Scientist: The target is pantetheine-phosphate adenylyltransferase from an unclassified Mesosutterella: MKPVRAVYPGTFDPFTLGHRDILERAAGLFSHVTVAVAESTLKKTLFSAQERAALAEGEIKGISNADVRIFRGLLRDFVLQEGYGAIVRGIRGVSDFSYEVQMAGVNRMLVPEAETLFLMTQPSFEFVTSSSVREIGSLGGSLEGFVSESVARAVRAKFGRGESSVCCEQR

The starting binder is a nanobody: EVQLVESGGGQVETGGSLRLSCQASGSGTDGIAMAWFRQRPGKEREFVATISTILNIPTYGSSVKGRFTISRDNAKSTVYLQMNSLKPEDTAVYYCYAVWGEDFSWGQGTQVTVSS

Here is the predicted structure of the unmutated complex.
Amino acid sequence: MKPVRAVYPGTFDPFTLGHRDILERAAGLFSHVTVAVAESTLKKTLFSAQERAALAEGEIKGISNADVRIFRGLLRDFVLQEGYGAIVRGIRGVSDFSYEVQMAGVNRMLVPEAETLFLMTQPSFEFVTSSSVREIGSLGGSLEGFVSESVARAVRAKFGRGESSVCCEQR
Amino acid sequence: EVQLVESGGGQVETGGSLRLSCQASGSGTDGIAMAWFRQRPGKEREFVATISTILNIPTYGSSVKGRFTISRDNAKSTVYLQMNSLKPEDTAVYYCYAVWGEDFSWGQGTQVTVSS
């Protein structure tokens, strides 16, 4: 059996319990898994790449065959340069599938040396997304069940949600 | 874009029951993940219940487990929340929430009031 190193790429803004579930599953299948945080993105992010990587790093403690890295530019270049044999993507449900199949097709053309594999989250995480975390956090809602308490604190701090909600002029 | 319409809220006495429904409409409603949240007076919005799209496995918040039951009718793109043994602390605005890909939507909310 060949040891295969896998890459789990994404924005991770922030890293969620759904992401951790996928990483744990991947770590059980591959000799090593790198959580690859994309530095460049077309979308505005809540956290910097360094912050996103640090949050992910805190969440993977205890998984001895995983690490976190930041990459810039094309995923294909990172995969080839580092010698990954597998690209791991998470699927929450049917709504993710068409996009991920298209991306897997593109990756097969661009990086034929690496196979794209889909892993499904636990059913309880179907609605857990970084977008939901950012939305709920912006509303001052509880993040329990979406992210760890450490990540929840970081999200609340970004929105100023440990401070007074009343402006001084309104007093 | 997906629109969510809640119904079934109202006023009920302690120990009573209500059934909430949330219907999703618009393009791309197949296979969306749906959940119920609530916001009690002066509290943070909190998770209540969800049901998985493929296996129909329910998950409940600890404060409602055993009293609330979530179900789904895929043909109608509708989730239901059966609320039994209602307590005054269940008084809240109940929100339907849907997720698909990187997108999400909230309903406008439906008020549930449980009187002593």

Where do they meet?

Colleague: Numbering each chain sequentially, rather than by an antibody scheme, the site spans target residues 92 to 99 and 120 to 146. Target F127, on a loop, is surrounded by binder A33, A35, F37, F47, T50 and V99. CDR2 reaches target P123, S124 and E126, while CDR3 meets target R92, S95 and the helix carrying S131, S132 and E135. These structures are models, and every outcome is predicted from them rather than measured.

Scientist: With the starting nanobody as the reference, what does T53N in CDR2 do?

Colleague: It is predicted to destabilize the complex. Threonine rests against target E126 and hydrogen-bonds to it through both backbone and side chain. Asparagine keeps only the backbone bond, suggesting that its amide cannot stand in for the hydroxyl.

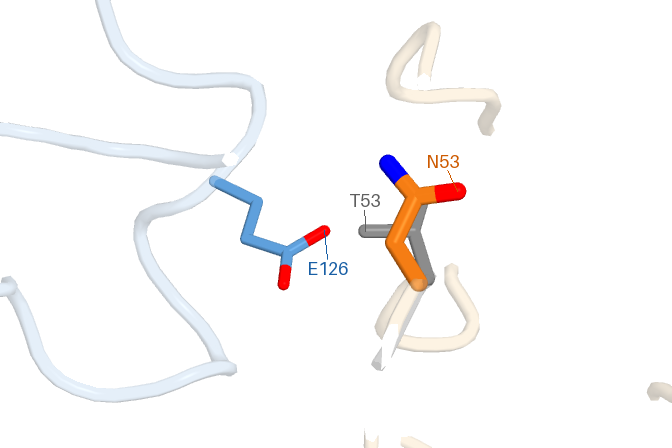
T53N beside target E126, with the old side chain gray, the new one orange and the target blue. These views use one predicted model apiece and draw its polar contacts as dashes; the discussion ignores those that don't recur across predictions.

Scientist: What about W100R in CDR3?

Colleague: That design is inferior by the score. Either side chain only grazes target S95, but binder G101 loses its backbone bond to that serine, and binder W106 leaves target I136. The effect may be indirect, through the shape of the loop.

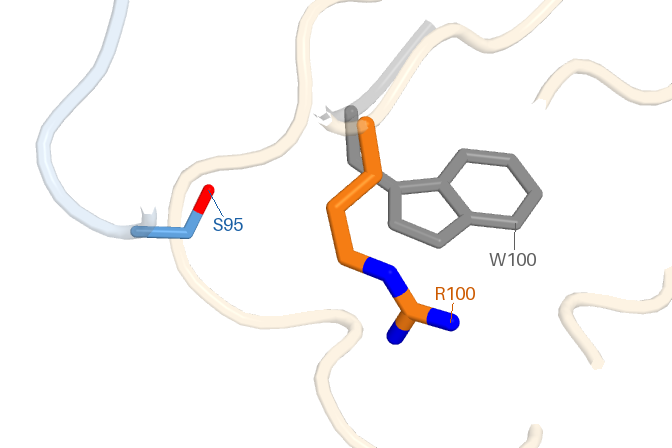
W100R near target S95.

Scientist: And T53P+I54M in CDR2?

Colleague: The pair is far less likely to bind, by the model, and has no reliable placement. Proline lacks both the hydroxyl and the backbone NH that threonine can offer target E126. That is a plausible cause, but I54, which brushes target M120 and E126, changes too.

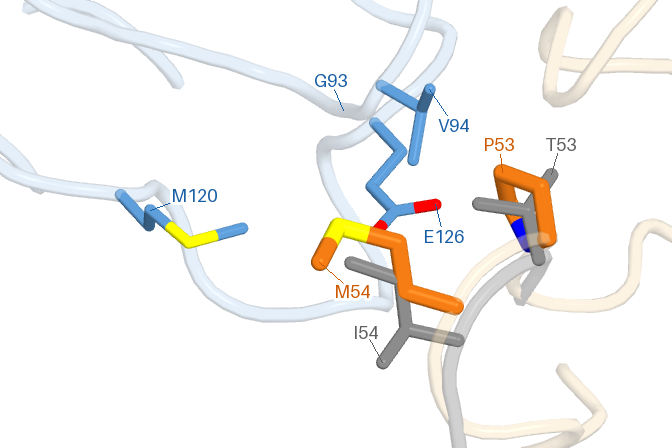
T53P+I54M with target G93, V94, M120 and E126.

Scientist: How does T53I fare?

Colleague: It is computed to be unfavorable. Isoleucine, branched like threonine, preserves the packing and backbone bond with target E126 but loses the side-chain hydrogen bond. As with asparagine, the missing hydroxyl seems to matter.

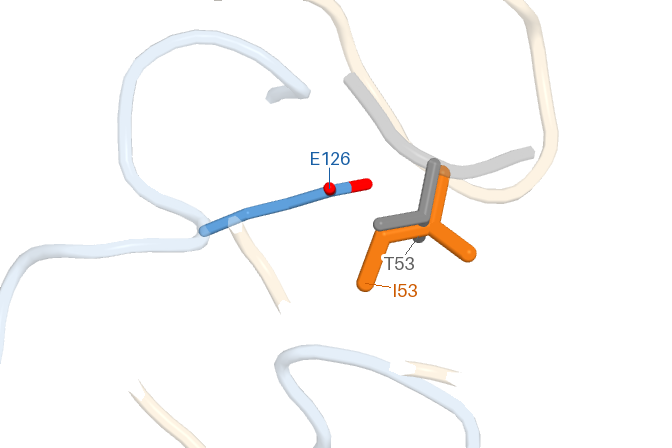
T53I beside target E126.

Scientist: And I57V, further along CDR2?

Colleague: It is about level with the reference by the score, so I57 stays. Both side chains lie against target P123, and isoleucine's extra carbon apparently adds little.

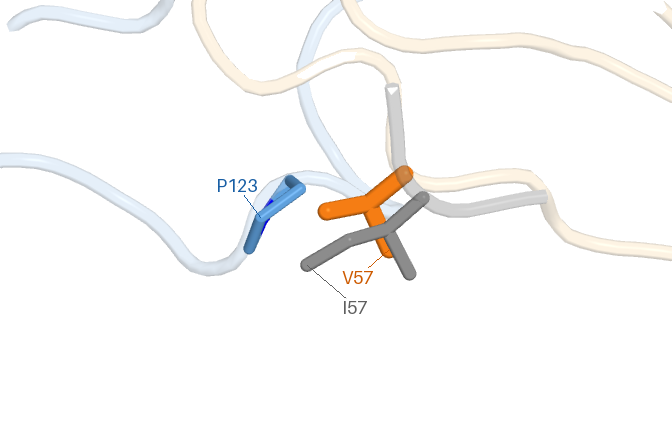
I57V beside target P123.

Scientist: What happens with G101D in CDR3?

Colleague: Binding becomes less likely, by the model. Glycine's backbone hydrogen-bonds to target R92 and S95. Aspartate loses the S95 bond and puts a negative charge near target D96, which probably repels it.

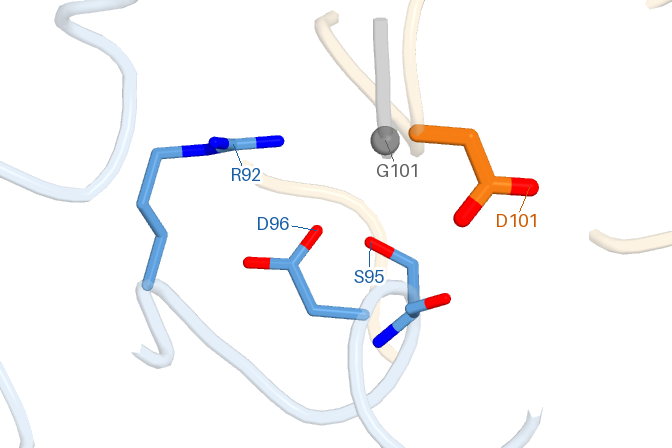
G101D with target R92, S95 and D96.

Scientist: What about T50L in CDR2?

Colleague: It is predicted to destabilize the complex. Leucine still meets target F127, but binder F37 and F47 lose contact with that ring, as though the larger side chain crowds them out. A new salt bridge from binder E102 to target R92 apparently cannot compensate.

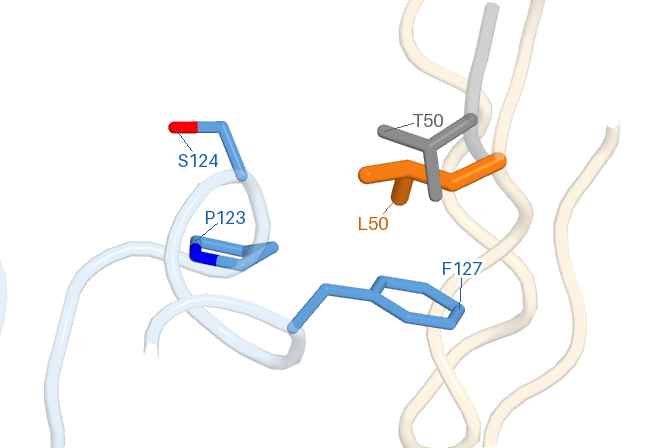
T50L with target P123, S124 and F127.

Scientist: And G101R?

Colleague: This design is superior by the score and becomes the reference. Arginine keeps the backbone bond to target R92, loses the one to S95, and reaches target Y99. Laying a long, positive side chain against an aromatic ring may explain the gain, and nearby target D96 should suit its charge.

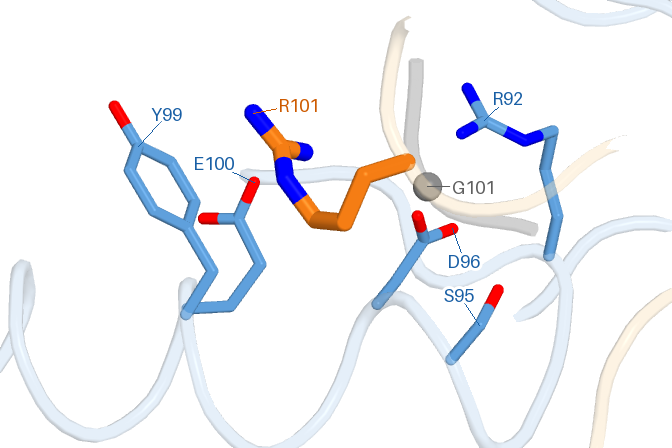
G101R with target R92, S95, D96, Y99 and E100.

Scientist: What does G28N in CDR1 do?

Colleague: It is computed to be roughly neutral and is not kept. Neither residue makes lasting contact with the target.

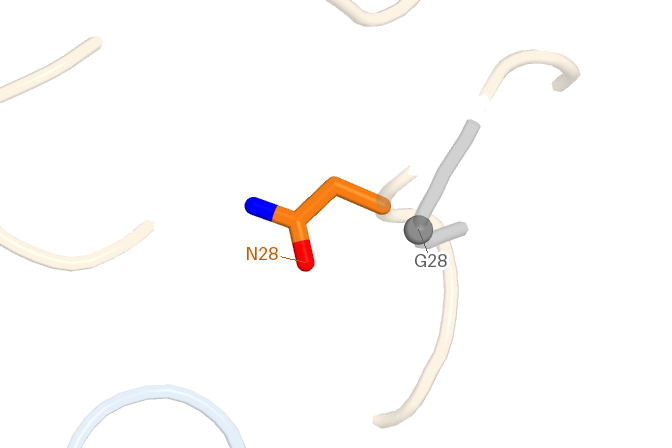
G28N, with no target residue close enough to draw.

Scientist: How about Y97T+R101F in CDR3?

Colleague: Together they are computed to be unfavorable. Y97 lies against target S132 and hydrogen-bonds to it, whereas threonine touches target F127, which binder A33 and F47 no longer contact. F101 still meets target Y99 but carries no charge. Either substitution could be responsible.

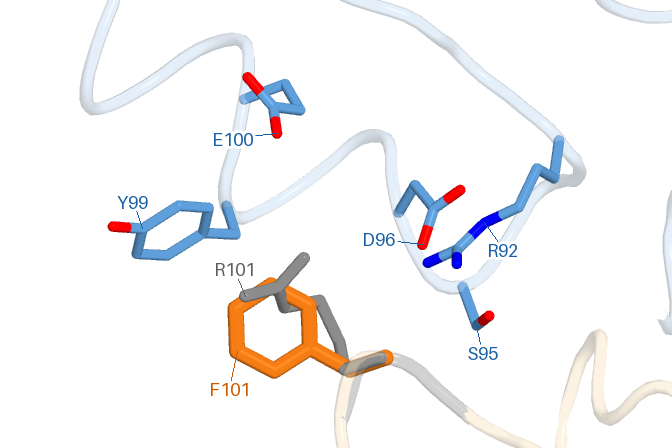
The R101F substitution with target R92, S95, D96, Y99 and E100.

Scientist: And G31F in CDR1?

Colleague: It is far inferior by the score. Glycine only skims target V94 and S95, and with phenylalanine the model cannot place the binder confidently. The ring may lack room, or the loop may need glycine's flexibility.

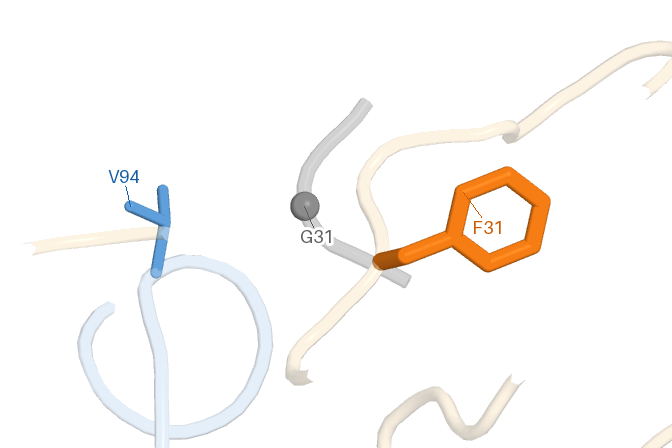
G31F near target V94.

Scientist: What about A35T+Y97F, in CDR1 and CDR3?

Colleague: The pair is predicted to stabilize the complex and joins G101R in the reference. T35 contacts target F127 as alanine does, and binder V99 gains contact with that ring. F97 stays against target S132 without the hydrogen bond, so that bond looks dispensable here. Snugger packing is a possible explanation, though neither substitution can be credited alone.

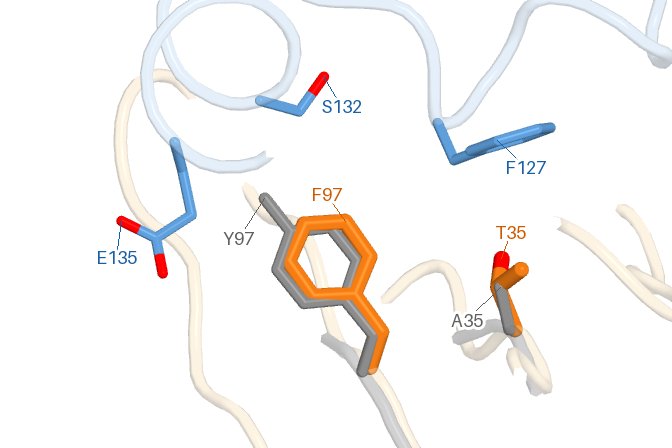
A35T+Y97F with target F127, S132 and E135.

Scientist: How does R101Q compare with that?

Colleague: It is much less likely to bind, by the model. In this reference, arginine lies along target S95 and Y99 while its backbone bonds to target R92 and S95. The shorter, neutral glutamine yields no dependable binding geometry, hinting that reach, charge or both matter.

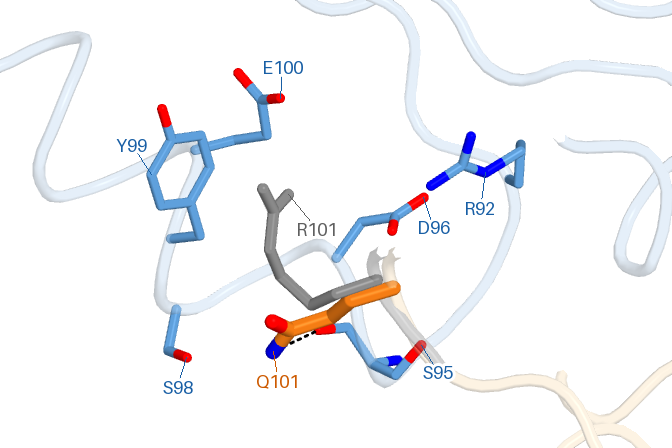
R101Q with target R92, S95, D96, S98, Y99 and E100.

Scientist: And T35S?

Colleague: That is inferior by the score. Serine keeps the hydroxyl but lacks threonine's methyl group, and contact with target F127 becomes faint. The methyl probably fills space beside the ring.

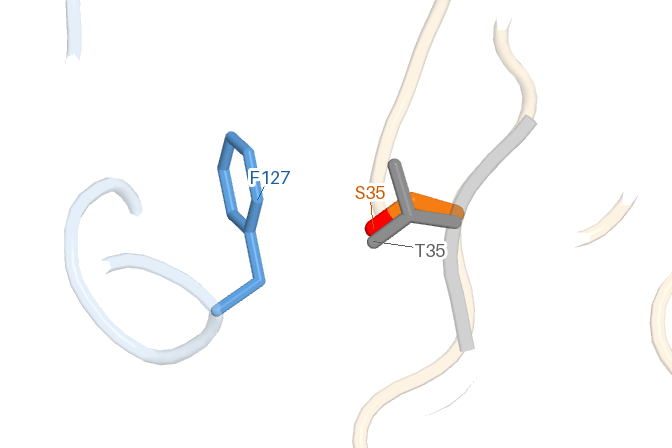
T35S beside target F127.

Scientist: What does R101E do?

Colleague: It is computed to be strongly unfavorable. Glutamate loses the contact with target Y99 and the backbone bond to target S95, while binder E102 loses its backbone bond to target S131. As with aspartate, a negative charge near target D96 is a likely liability.

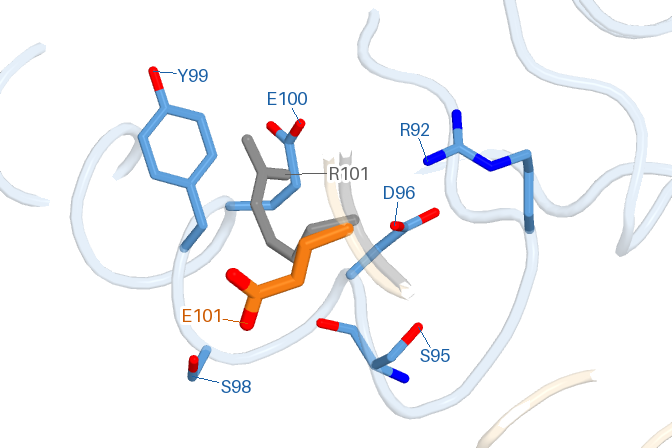
R101E with target R92, S95, D96, S98, Y99 and E100.

Scientist: And R101G, restoring the starting residue?

Colleague: It is predicted to destabilize the complex greatly, leaving no trustworthy placement. Glycine has no side chain to offer target Y99. Yet the starting nanobody docks with glycine here, so the version carrying T35 and F97 seems more dependent on arginine, for reasons the contacts don't reveal.

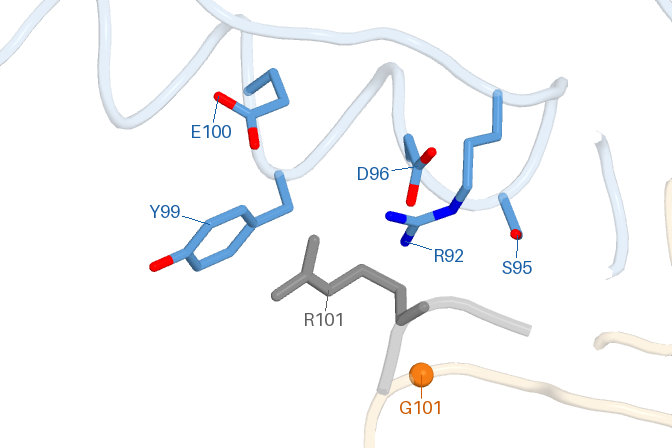
R101G laid onto the reference's pose, with target R92, S95, D96, Y99 and E100.

Scientist: What about A33S in CDR1?

Colleague: This design is more likely to bind, by the model, and becomes the reference. Serine stays against target E126 but gives up target F127. Meanwhile, binder F37 gains contact with F127, binder F47 meets target F146, and binder T53 hydrogen-bonds to the backbone of target V94. These gains may outweigh the loss of the backbone bond from binder R101 to target R92.

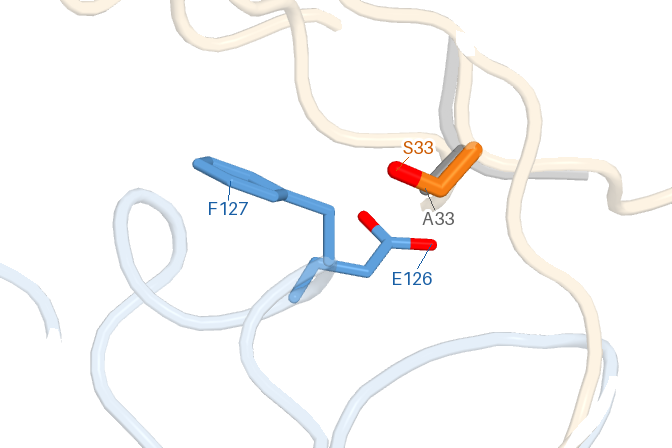
A33S with target E126 and F127.

Scientist: Which design is best overall?

Colleague: The one carrying A33S+A35T+Y97F+G101R, which is far superior to the start by the score: EVQLVESGGGQVETGGSLRLSCQASGSGTDGISMTWFRQRPGKEREFVATISTILNIPTYGSSVKGRFTISRDNAKSTVYLQMNSLKPEDTAVYYCFAVWREDFSWGQGTQVTVSS

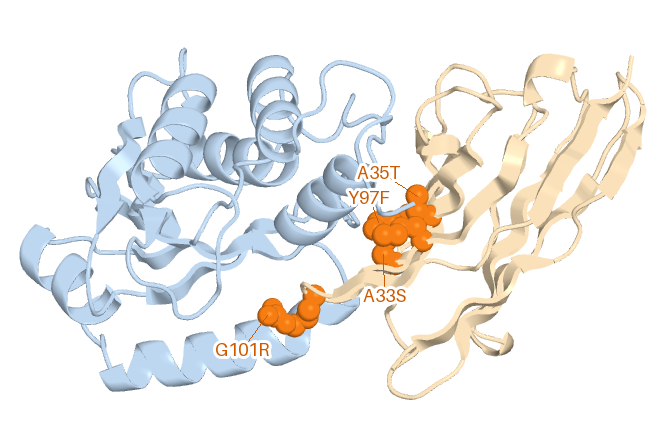
The final complex, with the target pale blue, the binder pale orange and the side chains of A33S+A35T+Y97F+G101R as orange spheres.

Scientist: So what does this target want from a binder?

Colleague: The predictions favor a closely fitted pocket for target F127, built from binder T35, F37, F47, T50 and V99. They favor threonine at binder position 53, offering target E126 both hydroxyl and backbone, with serine nearby at 33. At 101 they prefer arginine, which reaches target Y99 near the acidic D96. Binder F97, F104 and W106 supply aromatic cover for the target's helix from S131 to L139, and binder E102 bonds to target R92 and S131, though of these only position 97 is varied.

The predictions argue against removing the hydroxyl at binder position 53, shrinking 35 to serine, enlarging 50 to leucine or 31 to phenylalanine, and placing arginine at 100. At 101, they disfavor acidic residues, glutamine and glycine.